User: The target is a CBS domain-containing protein.

Target sequence: MIDQMVGDVMTRSVQTIPPETTACDVATLFADHDIGSAVVVDPETGEYIGIVTASDIMRQVAAGADIEFVRVDAFLSTPLITTASTEDIHTAATLMKEHSIRRLPVTDDGDIVGILTTTDLTHYLPRLRNTILRGRNDLAAQ

Starting antibody Fv, numbered sequentially along each chain: VH: QVQLVQSGAEVKKPGASVKVSCKAFGYTFTSYQMHWVRQAPGQGLEWVGWIGANRGGTNYAQKFQGRVTMTRDTSISTAYMELSRLRSDDTAVYYCARLDFYYLSFDIWGQGTMVTVSS VL: DIQMTQSPSSVSASVGDRVTIACRASESNRNHFNWYQQRPGKAPQLLIYAASNLQSGVPSRFSGSGSGTDFTLTINSLQPEDFATYYCQQGGPRTTTFGGGTKLEIK

Predicted starting complex, target first:
């Protein structure tokens, strides 16, 4: 449904790591837990500071980085774009499209509560399609 | 082996202060938060707060704001919790516990420090 | 602040019984839900992490389940050593909250 909230759709199982975690240790974490991303949390404030993905690790390898020593805080990008669990999923999907991101961190009051992924959105494709059709009718009435 | 070893039992009078230590072994002390949790006799677990071991950032439960101070000494991998203006209802076992960042769980606990506050 | 309502506060059961302990969070869960066992006179020990994963060394008669705001701990075929108090916890990198505890007494 177009009025579904991000919190109803998002992936809630989120692994967290400190910023000093090495690229090698992150790759090990991803392999051991069969996951492709982790959020980075500052142990000194408890605040979200970024996300690291399997693609980020691969870019470090391609760049010739020494993955046993290079730390996540040297190469993570702190996304400027997050959303709240109470946000409309249509708005969140638009943000992801506009910024070409496949994983949108979800924060409530500065706490990580989940990640909205493009996979999460595809599980709602039939409902999203029906909502888009109704929305076209509403926009036509304007 | 990963473990946390706390200082010994304390007996204090009301109005005094107590400082409990927690020494970490077998892991990179500066990479983690150290939490403090207390348990009054016959009661449940009550979260007190945490300190980030690297830069000394802290966060305290509202109940303890203004009375608790958490510090650490990175050279000896030791965290401290100081509670001031003690009252009889501060009588409790005080535990330190490491936060496992992968699961946000307390995977390693100290053995506990009994603090008794009595006239 | 997230509040954790744990029930029952105490339960008496026989060896071999199946026991279920419930925990409810006041807000939508962040999926960092953990269970601890505390034997008399000992520090708590992590039993289950991330709602359903057994910590190393925990017997398979223990299981956790749940999602959202409602979580359960189940002990199948209760053993004498399971006499303890059990706590749920919602973890976080900024704050954390424990449930009130469930004292399990073996008849």
């Amino acid at each position: 449904m177009i009025d579904q909230m991000v919190g109803d759709v998002m992936t809630r199982s989120v692994q967290t790591i400190p910023p000093e975690t090495t690229a090698c240790d992150v790759a090990t974490l991803f392999a051991d837990h069969d996951i492709g991303s982790a959020v980075v949390v500052d142990p000194e404030t408890g605040e979200y500071i970024g996300i690291v993905t399997a693609s980020d690790i691969m870019r470090q390898v391609a760049a010739g980085a020494d993955i046993e020593f290079v730390r996540v805080d040297a190469f993570l990008s702190t996304p400027l774009i997050t959303t709240a669990s109470t946000e409309d999923i249509h708005t969140a999907a638009t943000l992801m499209k506009e910024h070409s991101i496949r994983r949108l961190p979800v924060t409530d009051d500065g706490d990580i509560v989940g990640i909205l992924t493009t996979t999460d959105l595809t599980h709602y494709l039939p409902r999203l399609r029906n909502t888009i059709l109704r929305g076209r009718n509403d926009l036509a009435a304007q | 082996q990963v473990q946390l070893v706390q200082s010994g039992a304390e007996v204090k009078k009301p109005g005094a202060s107590v400082k409990v230590s927690c020494k970490a072994f077998g892991y990179t002390f500066t990479s983690y938060q150290m939490h403090w949790v207390r348990q009054a006799p016959g009661q449940g677990l009550e979260w007190v707060g945490w300190i980030g071991a690297n830069r000394g950032g802290t966060n305290y439960a509202q109940k303890f704001q203004g009375r608790v101070t958490m510090t650490r000494d990175t050279s000896i991998s030791t965290a401290y919790m100081e509670l001031s203006r003690l009252r009889s209802d501060d009588t409790a076992v005080y535990y330190c516990a490491r936060l496992d960042f992968y699961y946000l769980s307390f995977d390693i606990w100290g053995q506990g420090t009994m603090v008794t506050v009595s006239s | 602040d997230i509040q954790m309502t744990q029930s029952p506060s105490s339960v008496s059961a026989s060896v071999g019984d199946r026991v279920t302990i419930a925990c409810r969070a006041s807000e939508s869960n962040r999926n960092h839900f953990n269970w601890y066992q505390q034997r008399p006179g000992k520090a708590p020990q992590l039993l289950i992490y991330a709602a359903s994963n057994l910590q190393s060394g925990v017997p398979s008669r223990f299981s956790g389940s749940g999602s959202g705001t409602d979580f359960t701990l189940t002990i199948n075929s209760l053993q004498p050593e399971d006499f303890a108090t059990y706590y749920c916890q919602q973890g976080g990198p900024r704050t954390t909250t424990f449930g009130g505890g469930t004292k399990l007494e073996i008849k």

Expert: All structures here are computed, and each verdict on binding is a prediction from the modelled interface, not a measurement.

User: What do heavy-chain G57D and Y102D do?

Expert: The G57 backbone hydrogen-bonds to target E44, and Y102 rests against target I17 and L29. This variant is far less likely to bind, by the model, so the start remains the current lead. No reliable pose emerges, but aspartates plausibly suit neither acidic E44 nor that hydrophobic patch.

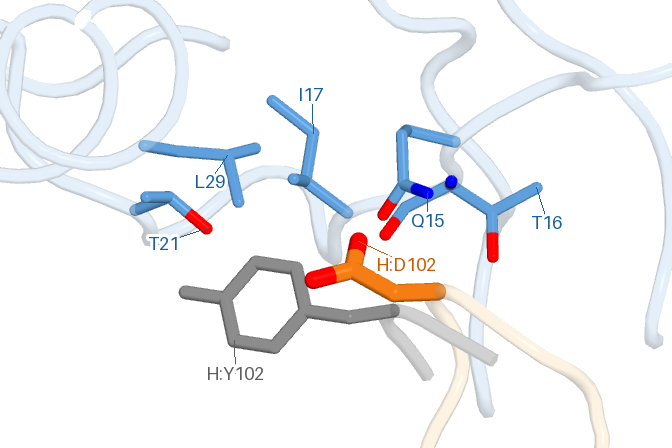
Heavy-chain Y102D overlaid on the earlier pose, with the old side chain gray, the new one orange and target residues, including I17 and L29, blue. Throughout, dashed lines are the polar contacts of just the one model drawn; the description keeps to bonds found in a majority of the models.

User: And heavy-chain R55W with light-chain N31T?

Expert: R55 forms a salt bridge with target D42 and contacts E44, while N31 touches target R12 and S13. The model makes binding far less likely. The variant's placement is uncertain, though losing a positive charge beside an acidic loop may contribute.

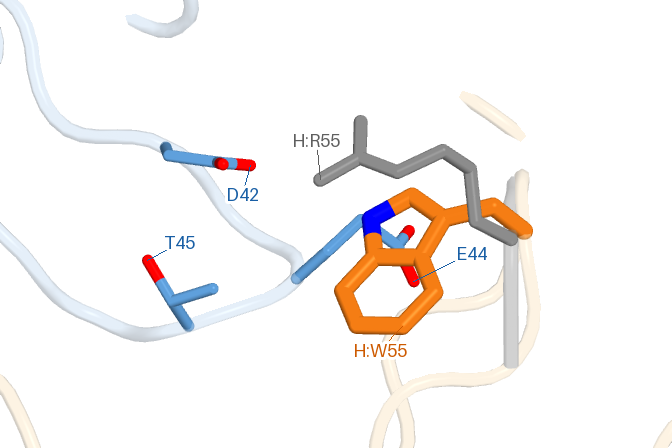
Heavy-chain R55W overlaid on the earlier pose, near target D42 and E44.

User: What about heavy-chain W50S and A53H?

Expert: W50 lies against target E44 and T45, and the A53 backbone hydrogen-bonds to E44. Predicted binding becomes much less likely, with no dependable pose. Serine probably gives up a broad contact surface, and histidine may crowd the loop.

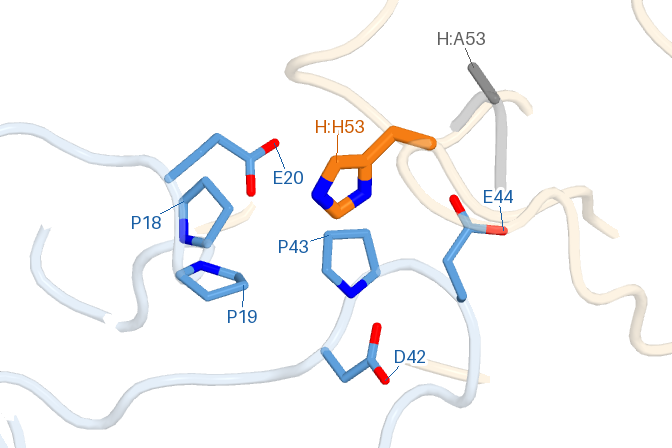
Heavy-chain A53H overlaid on the earlier pose, near target E20, P43 and E44.

User: How do heavy-chain G56E and F101W fare?

Expert: The backbones of G56 and F101 hydrogen-bond to target E44 and T16 respectively, and the F101 ring meets target P18, V41 and P43. By the model, this pair is far less likely to bind. Its contacts are uncertain; glutamate might repel E44, or tryptophan might be too large.

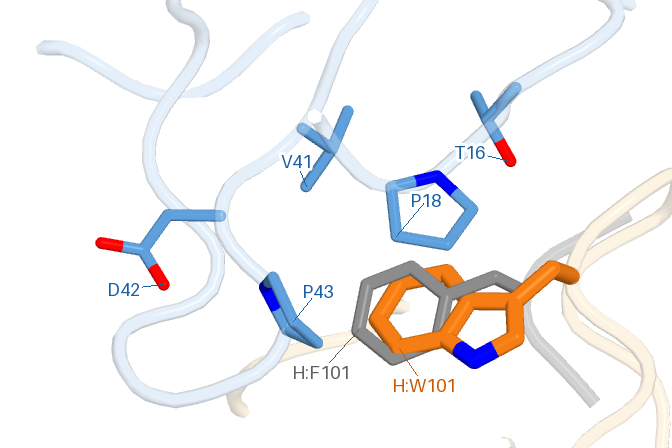
Heavy-chain F101W with target P18, V41 and P43.

User: And heavy-chain G56N with light-chain H32I?

Expert: G56 has that bond to target E44, and H32 hydrogen-bonds to the backbone of target V14. This variant is also computed to be far less likely to bind, without a trustworthy pose. The turn may need glycine's flexibility, and isoleucine's side chain cannot form hydrogen bonds.

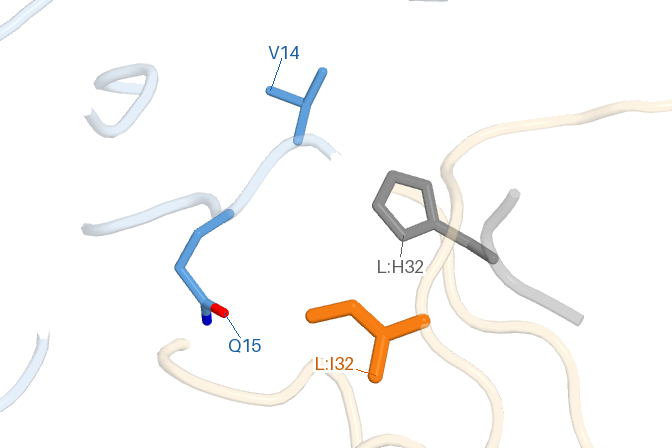
Light-chain H32I with target V14 and Q15.

User: What happens with heavy-chain G52K and Y102Q?

Expert: G52 only grazes target P43 and E44, while Y102 contacts target I17 and L29. Binding is far less likely in the model, which settles on no clear arrangement. Lysine may not fit, and glutamine probably covers the hydrophobic patch poorly.

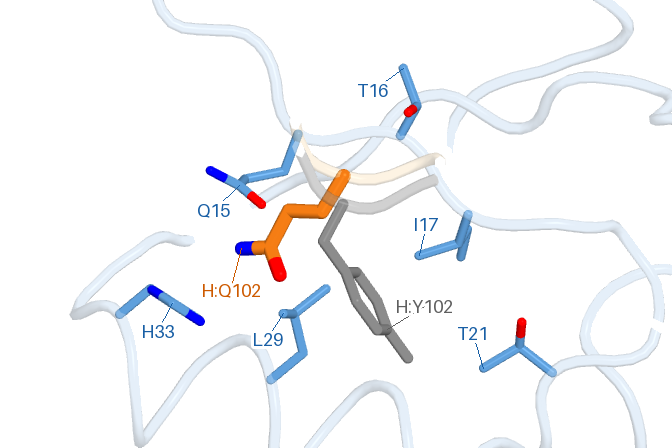
Heavy-chain Y102Q overlaid on the earlier pose, near target I17 and L29.

User: What about heavy-chain W50Y and Y103Q?

Expert: W50 covers target E44 and T45; Y103 touches target Q15 and H33, hydrogen-bonding to the latter. The model finds this variant much less likely to bind and cannot place it reliably. Shrinking two aromatic side chains may cost too much packing.

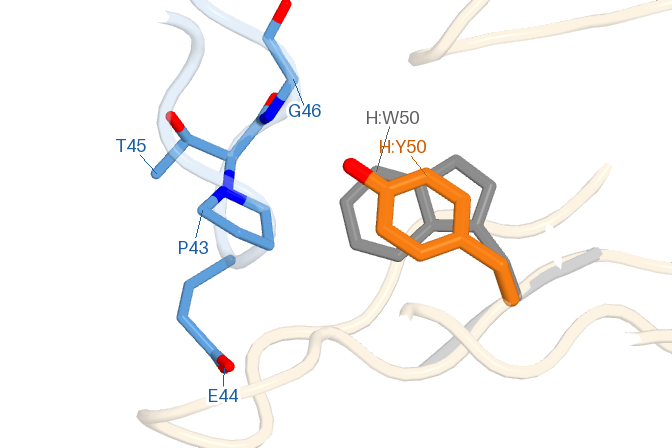
Heavy-chain W50Y overlaid on the earlier pose, near target E44 and T45.

User: And heavy-chain G52M with F101Q?

Expert: G52 skims target P43 and E44, and F101 contacts target T16, P18, V41 and P43. This one is less likely to bind, by the model, leaving the start as the current lead. The pose is unresolved, but methionine may be too bulky, or glutamine too polar.

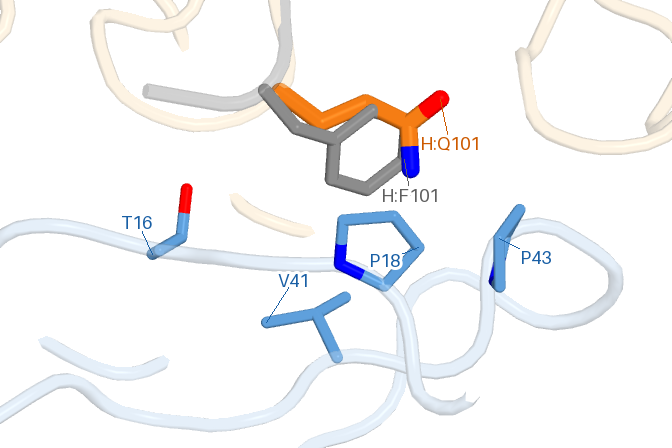
Heavy-chain F101Q overlaid on the earlier pose, near target P18, V41 and P43.

User: How about heavy-chain G52A and Y102F?

Expert: Again, G52 hardly reaches target P43 and E44, and Y102 sits on target I17 and L29. The variant is more likely to bind, by the model, and becomes the current lead. A52 presses against target E44, although heavy-chain A53 and N54 lose their backbone bonds to it. F102 meets target Q15, L29, H33 and I35. A methyl group may fit where longer side chains cannot, and dropping the hydroxyl may let the ring settle into a largely nonpolar patch. Either replacement could be responsible.

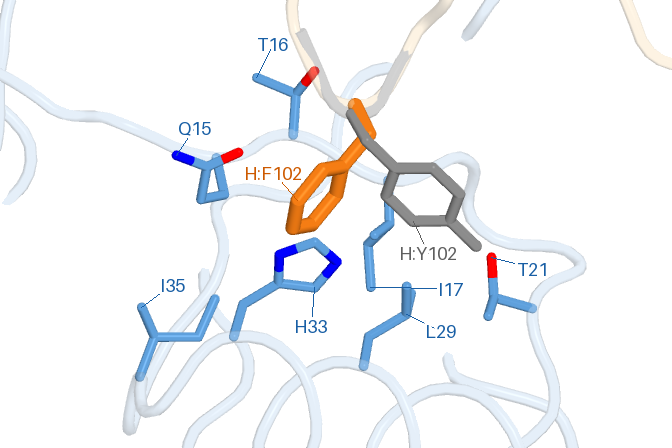
Heavy-chain Y102F with target Q15, L29, H33 and I35.

User: From there, what do heavy-chain Y103F and light-chain G92N do?

Expert: Y103 hydrogen-bonds to target H33, and G92 has no consistent contact. The model rates binding more likely, so both replacements carry forward. F103 leans on target H33, and N92 hydrogen-bonds to target D111. Light-chain P93 gains contact with target Y48, while light-chain R30 loses its salt bridge to D111. The new contacts apparently outweigh the losses.

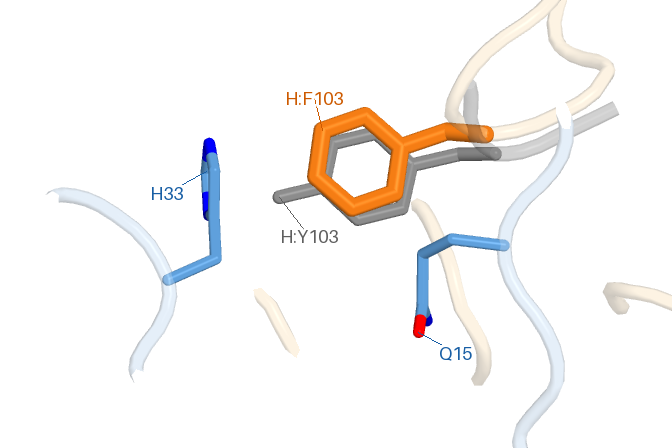
Heavy-chain Y103F with target Q15 and H33.

User: And heavy-chain N54E with F102Y?

Expert: N54 brushes target E44, and F102 sits among target Q15, I17, L29, H33 and I35. This variant is predicted less likely to bind than the current lead. E54 lies near target E20 and E44, and Y102 keeps only I17 and L29. Charge repulsion and reduced packing could both matter, even though heavy-chain Q33 gains contact with target P43.

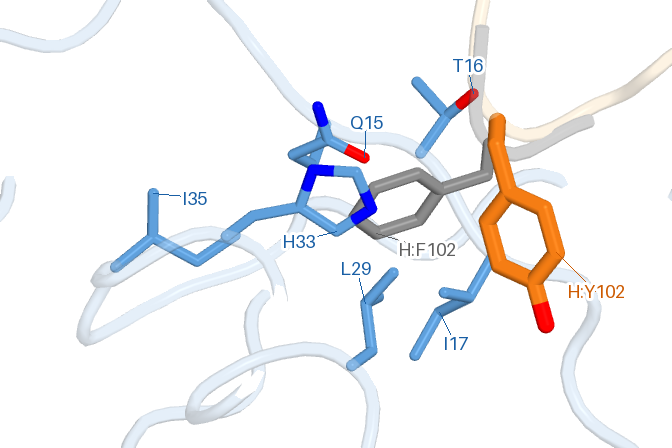
Heavy-chain F102Y with target I17, L29, H33 and I35.

User: What about heavy-chain T58L and light-chain R94K?

Expert: T58 scarcely contacts target E44. R94 touches target G46 and G110, hydrogen-bonds to the D109 and G110 backbones, and forms a salt bridge with D111. By the model, the variant is about as likely to bind, so the current lead stays. L58 remains peripheral, while K94 lies along target G46 and E47, pairing with E47's charge. Light-chain R30 gains contacts with target Y48 and I112. This looks like an even trade.

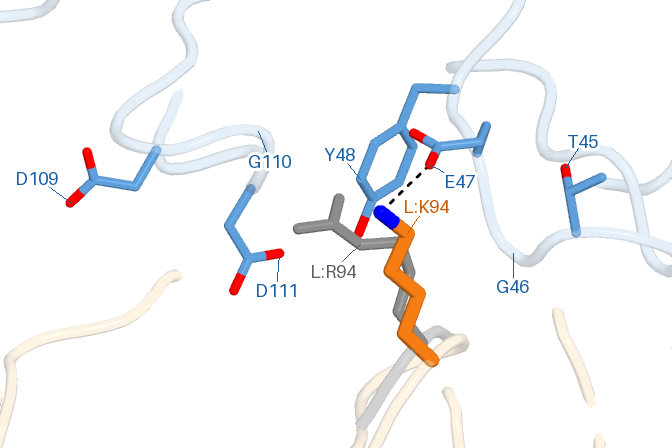
Light-chain R94K with target G46, E47 and D111.

User: And light-chain R30E with R94K?

Expert: R30 touches target V113, and R94 engages target G46 and D109 through D111. This pair is more likely to bind, by the model, and becomes the current lead. K94 again pairs with target E47. E30 contacts target R12 and S13, with a backbone-to-backbone hydrogen bond to R12. Light-chain N29 gains packing and a hydrogen bond with target V14, though light-chain E27 nears the like-charged target D111. A closer fit along target R12 to V14 may explain the gain, but neither replacement is tested alone.

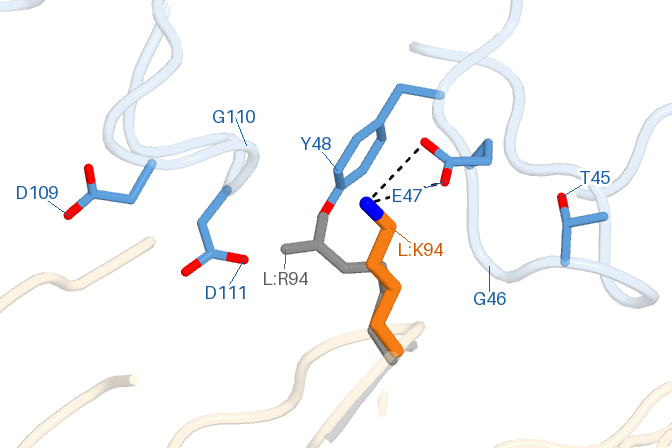
Light-chain R94K with target E47, Y48 and D111.

User: What do heavy-chain F102Y and light-chain N92R do?

Expert: F102 contacts target Q15, I17, L29, H33 and I35, and N92 hydrogen-bonds to target D111. Modelled binding is less likely, so neither is kept. Y102 shifts to target I17, P18 and T21, its backbone bonding to Q15. R92 forms a salt bridge with target D111, as does heavy-chain R55 with target D42, but light-chain E30 loses its bond to target R12. The new charge pairs may not repay that loss and the ring's displacement.

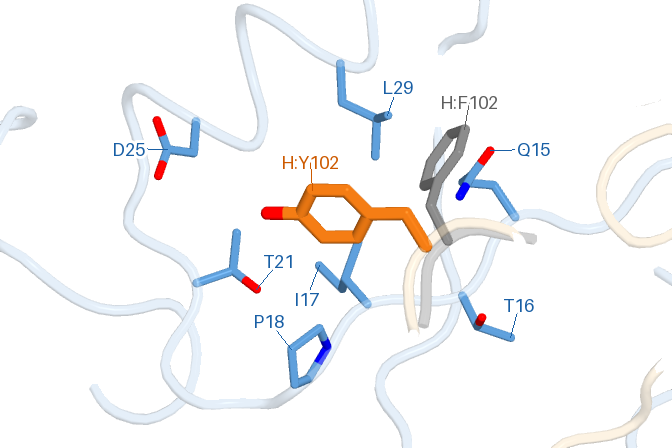
Heavy-chain F102Y with target I17, P18, T21 and L29.

User: How about heavy-chain G57N and light-chain N31I?

Expert: The G57 backbone bonds to target E44, and N31 lies along target S13, V14 and Q15. The model makes this variant far less likely to bind, and the current lead stands. N57 still hydrogen-bonds to E44, now to its backbone. I31 contacts target V14, I112 and V113, while light-chain N29 loses its hold on V14. That shift may hurt, but heavy-chain N54 and F101 gain interactions, so the contacts do not fully explain so large a drop.

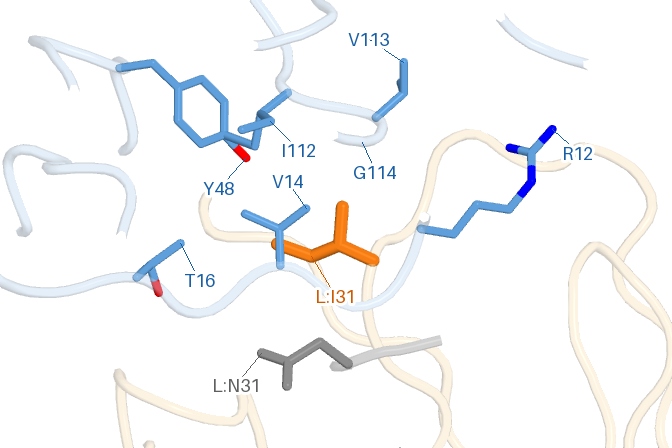
Light-chain N31I, with the old binder overlaid on the new pose, near target V14, I112 and V113.

User: Which design is best overall, and what does this target want?

Expert: The best carries heavy-chain G52A, Y102F and Y103F with light-chain R30E, G92N and R94K. By the model, it is far more likely to bind than the start, and its interface is confidently predicted.

Its sequence: VH: QVQLVQSGAEVKKPGASVKVSCKAFGYTFTSYQMHWVRQAPGQGLEWVGWIAANRGGTNYAQKFQGRVTMTRDTSISTAYMELSRLRSDDTAVYYCARLDFFFLSFDIWGQGTMVTVSS VL: DIQMTQSPSSVSASVGDRVTIACRASESNENHFNWYQQRPGKAPQLLIYAASNLQSGVPSRFSGSGSGTDFTLTINSLQPEDFATYYCQQGNPKTTTFGGGTKLEIK

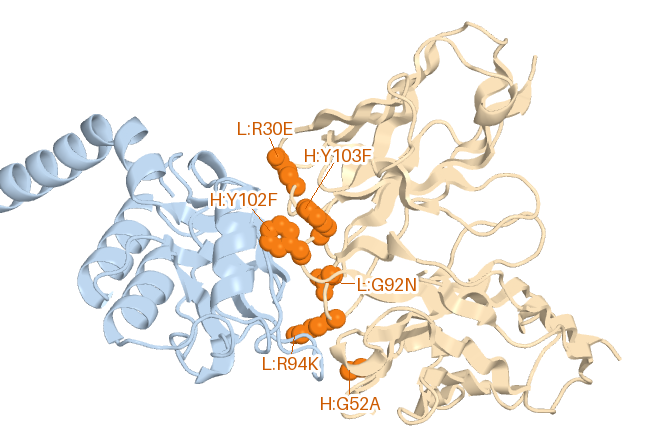
The whole final complex, with the target pale blue, the binder pale orange and side chains that differ from the start as orange spheres.

Because replacements come in pairs, preferences at single positions are inferences. The predictions favor phenylalanines at heavy-chain 101 to 103, facing target P18, V41 and P43, the patch around L29 and I35, and H33 respectively. Around target E44, they favor heavy-chain W50 and R55, a small alanine at 52, and glycines at 56 and 57 offering backbone hydrogen bonds.

They also favor polar light-chain residues: N29, E30, N31 and H32 along target R12 to T16, N92 at target D111, and K94 at target E47, with neighbouring P93 supplying packing.

They disfavor acidic replacements beside target E44, long side chains at heavy-chain 52, glutamine or aspartate in the aromatic trio, tyrosine at heavy-chain 102, and isoleucine at light-chain 31 or 32.